# Mutations at the Interface: A Nanobody Against a Carrier Domain

The target is a carrier domain-containing protein.

Target sequence: MPENAELRKVADFLATQPAAAEVTYDDLTRAKTREELGISSLNMILILVNYLKEHTGGTVALKPEWVSRLNDVEGILSVFREIDRESRTAASA

Starting nanobody, numbered sequentially along the chain shown: QVQLQESGGGLVQAGGSLRLSCAASGSTSPINLMGWYRQAPGKQREFVAISVDGLLLYAGSVKGRFTISRDNAKNTVYLQMNSLEPEDTAVYYCNVNVNYREYWGQGTQVTVSA

Here is the predicted structure of the unmutated complex.
Amino acid sequence: MPENAELRKVADFLATQPAAAEVTYDDLTRAKTREELGISSLNMILILVNYLKEHTGGTVALKPEWVSRLNDVEGILSVFREIDRESRTAASA
Amino acid sequence: QVQLQESGGGLVQAGGSLRLSCAASGSTSPINLMGWYRQAPGKQREFVAISVDGLLLYAGSVKGRFTISRDNAKNTVYLQMNSLEPEDTAVYYCNVNVNYREYWGQGTQVTVSA
């Protein structure tokens, strides 16, 4: 069964984060909310801060509007996707 | 085991100020992950101000009026609330993560009268 590449990428990153290391690819396919993943609001924001540092070198800043989008898995994925897109734009400049 | 002690809530007239404090004890590490959330009657809990790894974020409804800060020597986080409005009336909760474990305060009532 082929895996969703976007979900795999997010799962692999979460596995590197102490606050989310137990979250699996299967959990991401089943869960609807961040709370079902067992990730606190502050920890999810920290995870995004770490992602921004590691994957953009700090060229993409955390936006306050992302906080409300982190309550569900679709929202979380949309924020990761937006960071990746903005990172490619910044690197091209 | 981390314990949180909140203080500074109360009744204040619109336009007034309050400073909330949240003192953490039992921690062997500095608190770098902290936030203030609030819940008004009949509403969901919402973020007010968050400090993560030196980054400060504020909800749009409080930006410019509220300031989150900390005193690492006292392991205490603060919320300075200026220009208070009746819509700021809520129970305010301190939230911290220490070693990736979440701790919540008991909540402190803030009531802003017209």

All structures here are computer models, and the effect of each mutation is likewise calculated from the modelled interface, not measured at the bench.

## Trial 1: L33Y/G35I/I50F/Y100R

Q: In the starting binder, L33 (CDR1) packs against target L42 and L46, and G35 (CDR1) lies just within reach of L42. I50 (CDR2) packs against L42 and I45. Y100 (CDR3) covers P18, A19 and L46, while its backbone hydrogen-bonds to N43. Quick sanity check on L33Y/G35I/I50F/Y100R: gain, loss, or wash?

A: Loss, and a large one by prediction. The starting design remains the incumbent. The model gives no dependable placement for the variant, so its new contacts can't be read. One plausible factor is that R100 brings a positive charge to a spot where Y100 met mostly nonpolar surface, but four mutations moved together and none can be singled out.

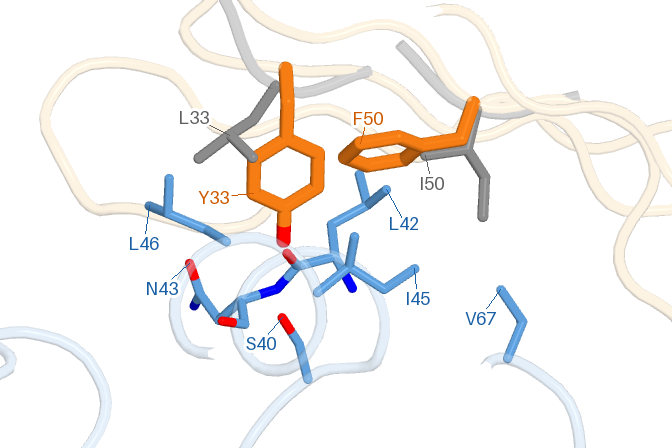
Close-up of L33Y and I50F laid onto the earlier design's pose, with target residues including L42, I45 and L46; old side chains are gray, new ones orange and the target's blue. Here and below, any dashes link polar atoms that lie close in one sampled model; the discussion ignores those that don't recur across predictions.

## Trial 2: M34W/L55I

Q: M34 (CDR1) makes only slight contact with target L42. L55 (CDR2) packs against L62, a loop residue of the target. Is the M34W/L55I variant predicted to bind the target more strongly?

A: Yes, it is predicted to bind more strongly, and both mutations carry forward in a new incumbent. W34 still only grazes L42, while I55 now packs against V49 instead of L62. Elsewhere, the binder's Y37 gains a hydrogen bond to S41. The likely benefit is a nonpolar side chain meeting a nonpolar helix residue at V49, though the trial can't separate the two mutations.

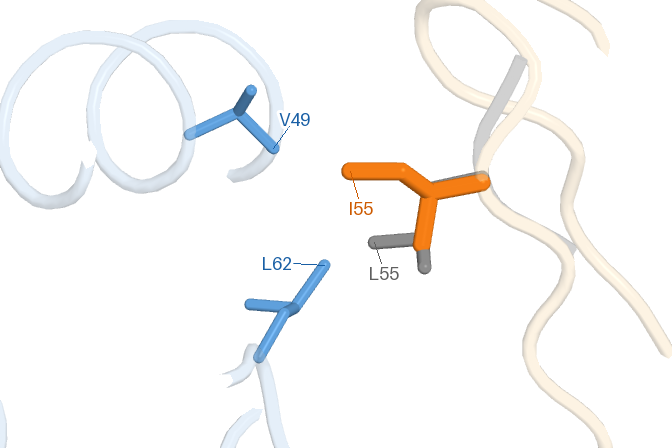
Close-up of L55I with target residues V49 and L62.

## Trial 3: G35S/V52T/Y58H/N95F

Q: G35 (CDR1) lightly touches target L42, and V52 (CDR2) packs against I45, L46 and V49. Y58 (CDR2) just reaches P64, and N95 (CDR3) packs against L42. Would G35S/V52T/Y58H/N95F leave the binder binding the target any differently from the incumbent?

A: Yes, more strongly, according to the prediction; all four mutations join the incumbent. F95 keeps its packing on L42, T52 retains only light contact with L46 and V49, and S35 and H58 touch what their predecessors touched. L33 now also reaches I45, L57 adds K63, and E102 hydrogen-bonds to the backbone of S41. Y37 loses its bond to S41, I50 its packing on L42, and Y100 its packing on A19. A larger, aromatic residue 95 against L42 may help, but the gain belongs to the set.

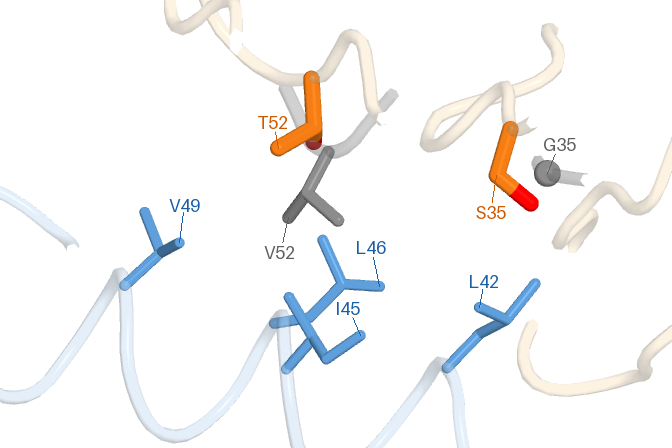
Close-up of V52T and G35S with target residues L42, I45, L46 and V49.

## Trial 4: L33W/L57I

Q: L33 (CDR1) now packs against target L42, I45 and L46, all on one helix. L57 (CDR2) packs against L62, K63 and P64. Quick sanity check on L33W/L57I: gain, loss, or wash?

A: Loss, predicted to be large, so the incumbent stands. No trustworthy pose emerges for the variant. Tryptophan is much bulkier than leucine and may not fit where L33 sits, but L57I changed alongside it and could share the blame.

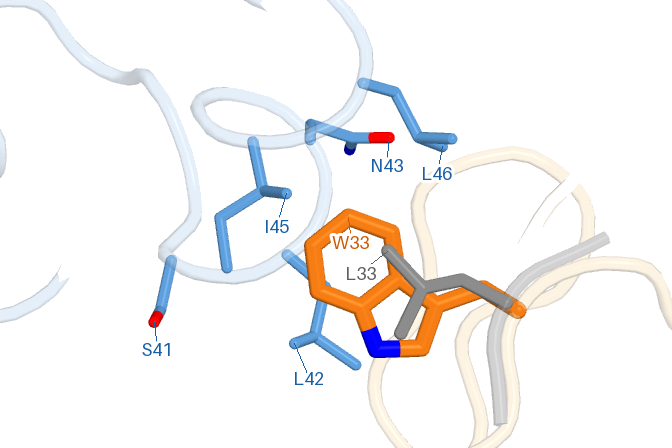
Close-up of L33W laid onto the earlier design's pose, with target residues including L42, I45 and L46.

## Trial 5: S35N/V96M

Q: S35 (CDR1) and V96 (CDR3) each make marginal contact with target L42. Is the S35N/V96M variant predicted to bind the target more strongly?

A: No, it is predicted to bind far more weakly, and the incumbent is unchanged. N35 actually packs more fully on L42, M96 still only brushes it, and the binder's N32 picks up L46. Meanwhile L33 loses L42, and E102 loses both its packing on S41 and its hydrogen bond to that residue's backbone. The larger side chains may have disturbed these neighbors; which of the two matters more is unknown.

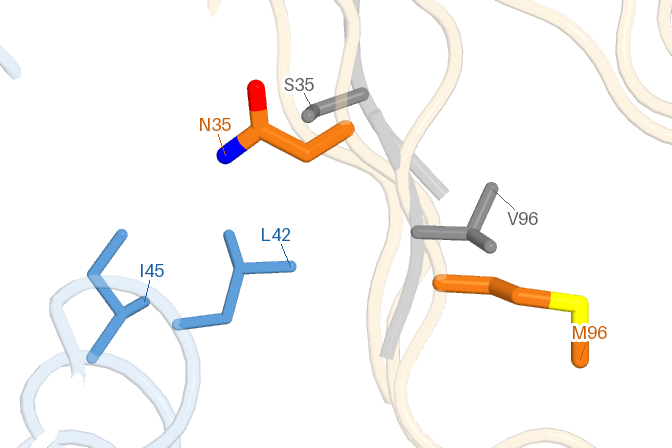
Close-up of S35N and V96M with target residues L42 and I45.

## Trial 6: L33P/D53V

Q: L33 (CDR1) packs against target L42, I45 and L46, while D53 (CDR2) forms a salt bridge with K53 of the target. Would L33P/D53V leave the binder binding the target any differently from the incumbent?

A: Yes, far more weakly, the model predicts. The incumbent holds. The variant's position on the target can't be settled with confidence. Valine has no charge, so it cannot pair with the target's K53, a likely cost. Proline at 33 is a second suspect, and the trial doesn't divide the loss between them.

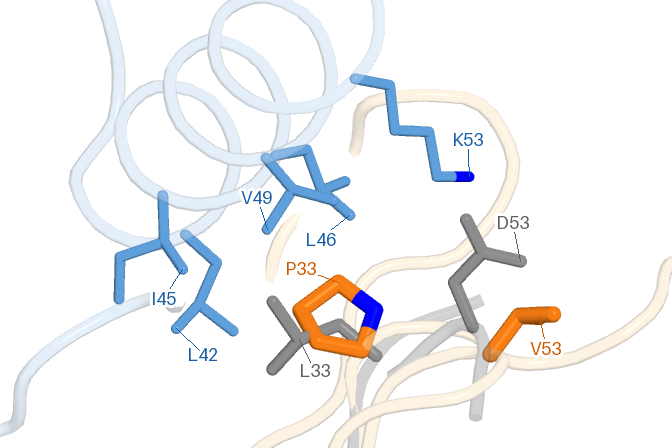
Close-up of L33P and D53V laid onto the earlier design's pose, with target residues including L42, L46 and K53.

## Trial 7: N97I

Q: N97 (CDR3) packs against target L42 and hydrogen-bonds to N43. Quick sanity check on N97I, a mutation made alone: gain, loss, or wash?

A: Loss, again a large one on the computed ranking, and the incumbent stays. I97 packs against both L42 and N43, and Y100 regains A19 and L46, yet the hydrogen bond to N43 is gone. L33 also lets go of L46, and E102 of S41. Isoleucine's side chain cannot hydrogen-bond, so the likely lesson is that extra packing doesn't repay the lost polar contact.

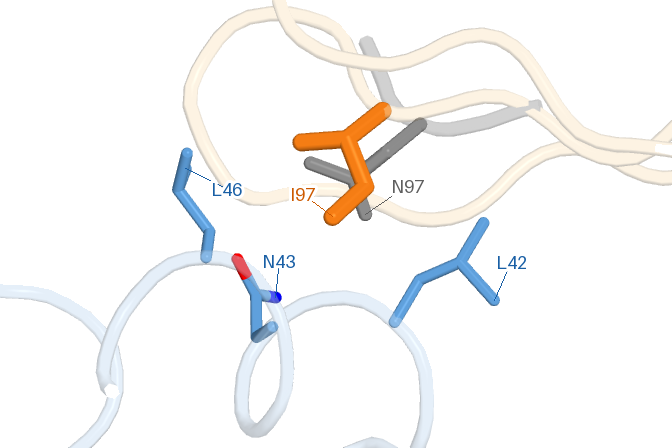
Close-up of N97I with target residues L42, N43 and L46.

## Trial 8: L33K/F95N

Q: L33 (CDR1) packs against target L42, I45 and L46, and F95 (CDR3) packs against L42. Is the L33K/F95N variant predicted to bind the target more strongly?

A: No, the prediction is far weaker binding, and the incumbent remains. The modelling doesn't commit to a pose. Both mutations put polar side chains against a nonpolar patch, and lysine adds a charge, which probably costs packing. The two effects can't be told apart here.

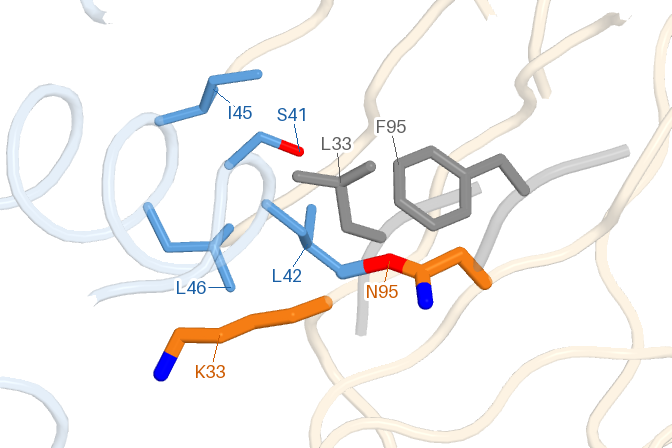
Close-up of L33K and F95N with target residues S41, L42, I45 and L46.

## Trial 9: N97D

Q: N97 (CDR3) still packs against target L42 and hydrogen-bonds to N43. Would N97D, again a lone mutation, leave the binder binding the target any differently from the incumbent?

A: Yes, far more weakly, by prediction, so the incumbent keeps its place. The variant has no well-defined pose. Aspartate is nearly the same size as asparagine but negatively charged, so the loss probably reflects the charge replacing a neutral amide.

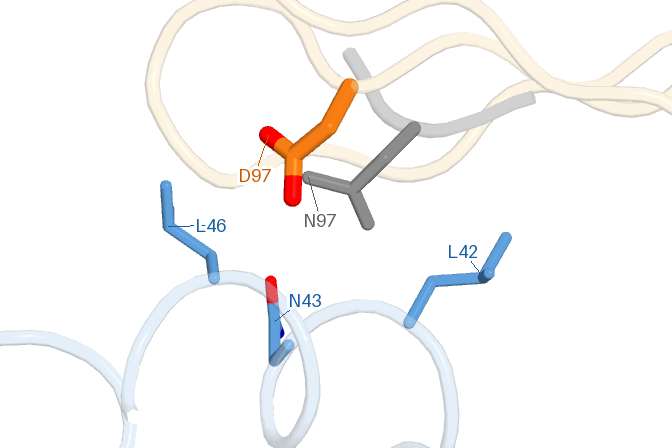
Close-up of N97D with target residues L42, N43 and L46.

## Trial 10: L57I/Y100Q

Q: L57 (CDR2) packs against target L62, K63 and P64. Y100 (CDR3) packs against P18 and N43, and its backbone hydrogen-bonds to N43. Quick sanity check on L57I/Y100Q: gain, loss, or wash?

A: Loss, and the predicted drop is large. The incumbent is kept. Where the variant would sit is unclear. Glutamine gives up the aromatic ring for a polar amide, which may suit P18 poorly, but L57I is present too and the cause stays open.

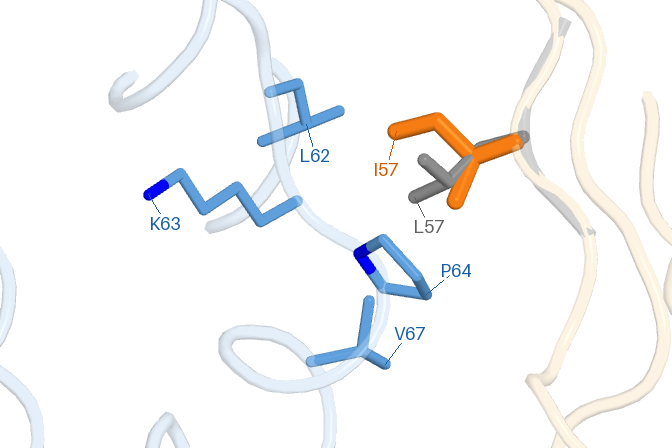
Close-up of L57I laid onto the earlier design's pose, with target residues L62, K63, P64 and V67.

## Trial 11: Y100L

Q: Y100 (CDR3) packs against target P18 and N43, with a backbone hydrogen bond to N43. Is the Y100L variant, changed at this one position, predicted to bind the target more strongly?

A: Yes, it is predicted to bind more strongly, and L100 enters the incumbent. L100 packs against P18 and A19, and the backbone hydrogen bond to N43 survives. The likely reason is that a purely nonpolar side chain suits this small nonpolar loop surface. With a single mutation, the credit is clear.

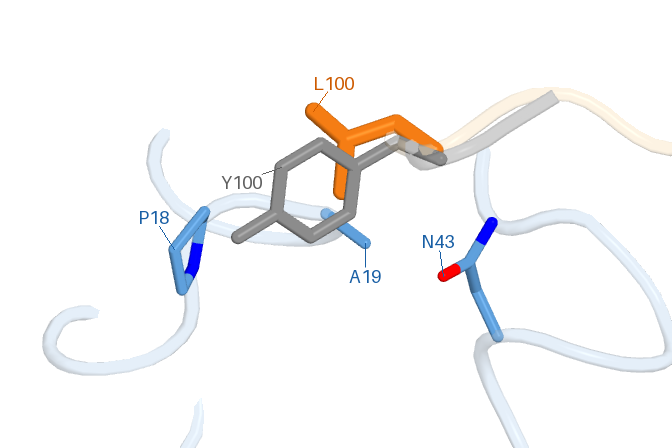
Close-up of Y100L with target residues P18, A19 and N43.

## Trial 12: N32D/D53G/F95N/N97E

Q: N32 (CDR1) lightly touches target L46, and D53 (CDR2) holds its salt bridge with K53. F95 (CDR3) packs against L42, as does N97 (CDR3), which also hydrogen-bonds to N43. Would N32D/D53G/F95N/N97E leave the binder binding the target any differently from the incumbent?

A: Yes, far more weakly, the calculation suggests, and the incumbent stands. No pose can be relied on. Glycine has no side chain to pair with the target's K53, which probably contributes, but four mutations at once leave the shares unknown.

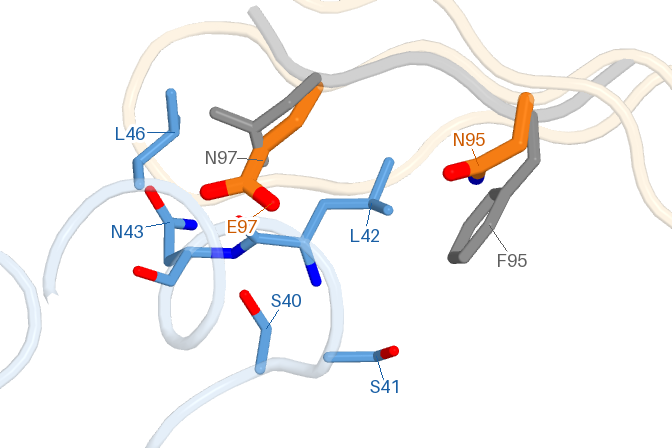
Close-up of N97E and F95N laid onto the earlier design's pose, with target residues including L42 and N43.

## Trial 13: T52R/I55L

Q: T52 (CDR2) makes light contact with target L46 and V49, and I55 (CDR2) packs against V49. Quick sanity check on T52R/I55L: gain, loss, or wash?

A: Loss, expected to be large, and the incumbent is untouched. The variant's pose is too uncertain to interpret. Arginine is long and charged, an unlikely match for L46 and V49. I55L restores the starting residue at 55, and its part in the loss isn't isolated.

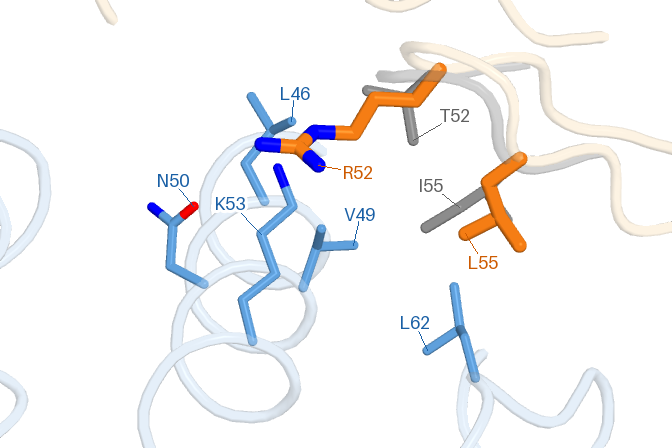
Close-up of T52R and I55L laid onto the earlier design's pose, with target residues including L46, V49 and K53.

## Trial 14: L57M/L100F

Q: L57 (CDR2) packs against target L62, K63 and P64. L100 (CDR3) packs against P18 and A19, with its backbone bonded to N43. Is the L57M/L100F variant predicted to bind the target more strongly?

A: No, it is predicted to bind far more weakly, so the incumbent stays. The model settles on no clear pose. Both new residues are nonpolar, so polarity doesn't explain the result; phenylalanine's greater bulk might, but this is a guess and the mutations are paired.

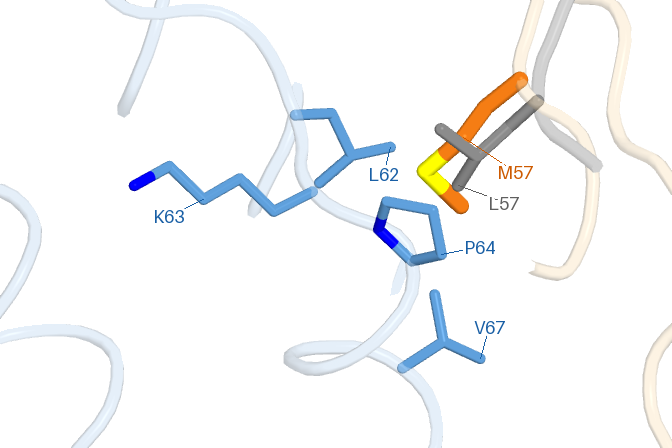
Close-up of L57M with target residues L62, K63, P64 and V67.

## Trial 15: I50N/E102D

Q: I50 (CDR2) packs against target I45. E102 (CDR3) packs against S40, S41 and L42, and its side chain hydrogen-bonds to S40 and to the backbones of S41 and L42. Would I50N/E102D leave the binder binding the target any differently from the incumbent?

A: Yes, far more weakly, as modelled. The incumbent persists, and the variant's contacts can't be assigned. Aspartate keeps the charge but is shorter, so it may not reach the same partners; a polar N50 facing I45 could also hurt.

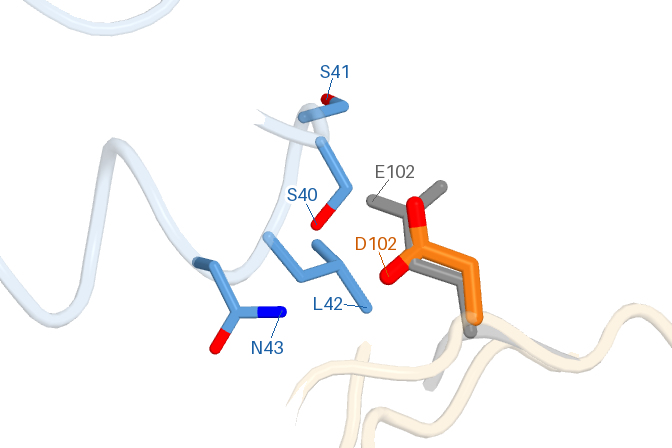
Close-up of E102D laid onto the earlier design's pose, with target residues S40, S41, L42 and N43.

## Trial 16: E102T

Q: E102 (CDR3) has the same contacts as before: S40, S41 and L42, through packing and side-chain hydrogen bonds. Quick sanity check on E102T by itself: gain, loss, or wash?

A: Loss, large by prediction, and the incumbent remains. No firm pose results. Threonine is shorter and uncharged, so it probably can't sustain the glutamate's set of hydrogen bonds.

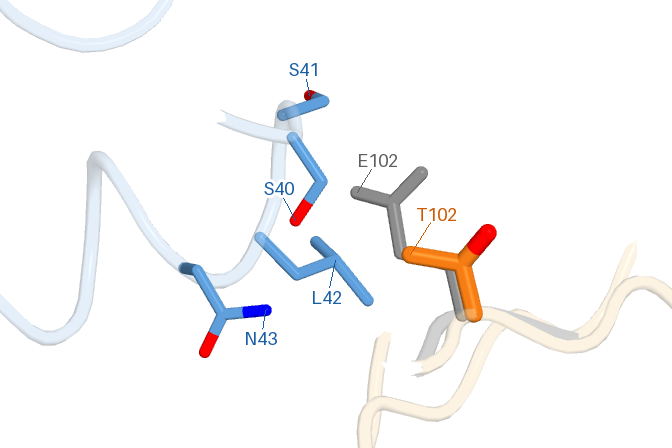
Close-up of E102T laid onto the earlier design's pose, with target residues S40, S41, L42 and N43.

## Trial 17: E102Q

Q: The same glutamate, bonded to S40 and the backbones of S41 and L42, is swapped for its neutral near-twin. Is the E102Q variant predicted to bind the target more strongly?

A: No, far weaker binding is predicted, and the incumbent holds. Again the pose is unresolved. Glutamine matches glutamate closely in size and can still hydrogen-bond, so the missing negative charge is the likely cause.

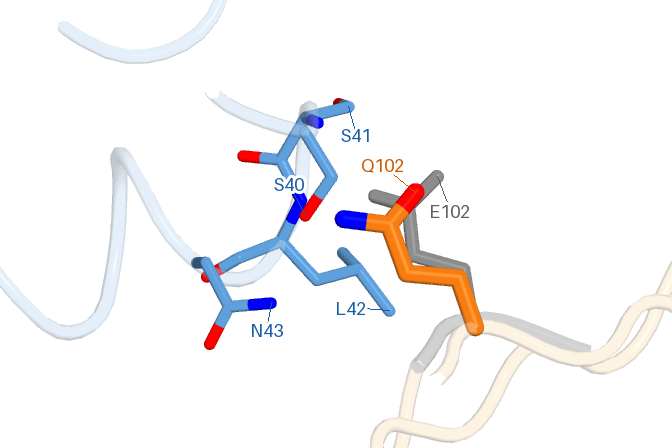
Close-up of E102Q laid onto the earlier design's pose, with target residues S40, S41, L42 and N43.

## Trial 18: N97Y/E102V

Q: N97 (CDR3) packs against target L42 and hydrogen-bonds to N43, while E102 (CDR3) bonds to S40 and the backbones of S41 and L42. Would N97Y/E102V leave the binder binding the target any differently from the incumbent?

A: Yes, far more weakly, on the model's reckoning, and the incumbent is retained. The variant can't be placed reliably. Valine cannot replace the glutamate's side-chain hydrogen bonds, a probable cost, and the much larger Y97 may add to it.

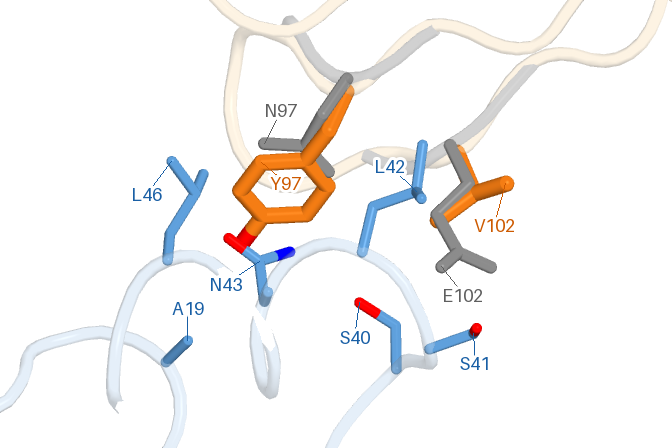
Close-up of N97Y and E102V laid onto the earlier design's pose, with target residues including S40, S41, L42 and N43.

## Trial 19: I50R/L57H

Q: I50 (CDR2) packs against target I45, and L57 (CDR2) packs against L62, K63 and P64. Quick sanity check on I50R/L57H: gain, loss, or wash?

A: Loss, and a large one is predicted; the incumbent is unchanged. No convincing pose appears. Arginine puts a charge where I50 met a nonpolar residue, and histidine is more polar than leucine, so both may weaken packing.

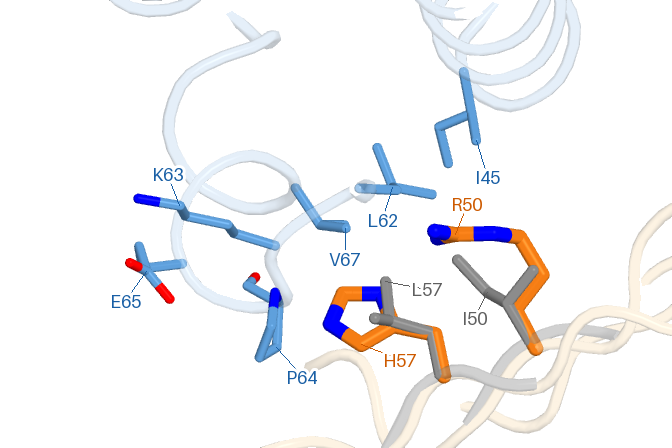
Close-up of L57H and I50R laid onto the earlier design's pose, with target residues including I45, L62, K63 and P64.

## What this target wants from a binder

The best design overall is the incumbent from trial 11, carrying M34W, G35S, V52T, L55I, Y58H, N95F and Y100L. It is predicted to bind far more strongly than the starting nanobody.

Final binder sequence: QVQLQESGGGLVQAGGSLRLSCAASGSTSPINLWSWYRQAPGKQREFVAISTDGILLHAGSVKGRFTISRDNAKNTVYLQMNSLEPEDTAVYYCFVNVNLREYWGQGTQVTVSA

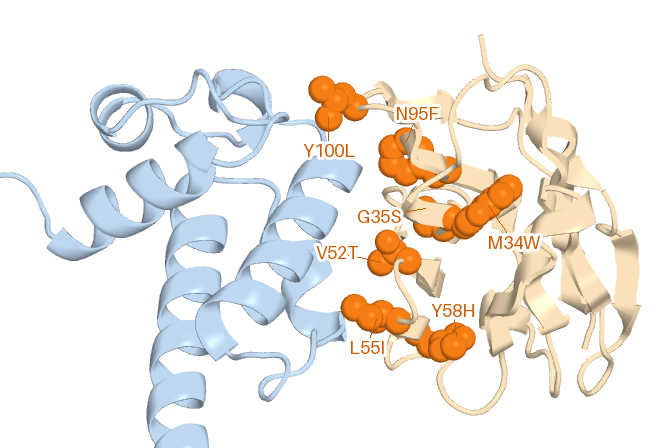
The whole final complex, with the target pale blue, the binder pale orange and the side chains that differ from the start as orange spheres.

The predictions favor a nonpolar center framed by a few exact polar contacts. At the center, L33 packs against the target's L42, I45 and L46, I50 against I45, and F95 against L42. Nonpolar side chains of suitable size look best here: polar, charged or bulkier replacements at 33 and 50 all came out worse, though always alongside other mutations. At the edges, I55 meets V49 and L57 meets L62, K63 and P64. Even the close relatives isoleucine and methionine appeared only in losing combinations at 57, so leucine is the safer choice.

The clearest lessons come from mutations made alone. Position 97 favors asparagine, which packs on L42 and bonds to N43; isoleucine and aspartate both fail there in the predictions. Position 102 favors glutamate, whose charge and length both seem to matter beside S40, S41 and L42. Position 100 favors leucine against P18 and A19, while its backbone bonds to N43.

D53 is best kept as a partner for the target's K53, although it was only ever changed in company. The predictions advise against charge facing the nonpolar helix, against trading N97 or E102 for more packing, and against assuming that a similar residue will do the same job.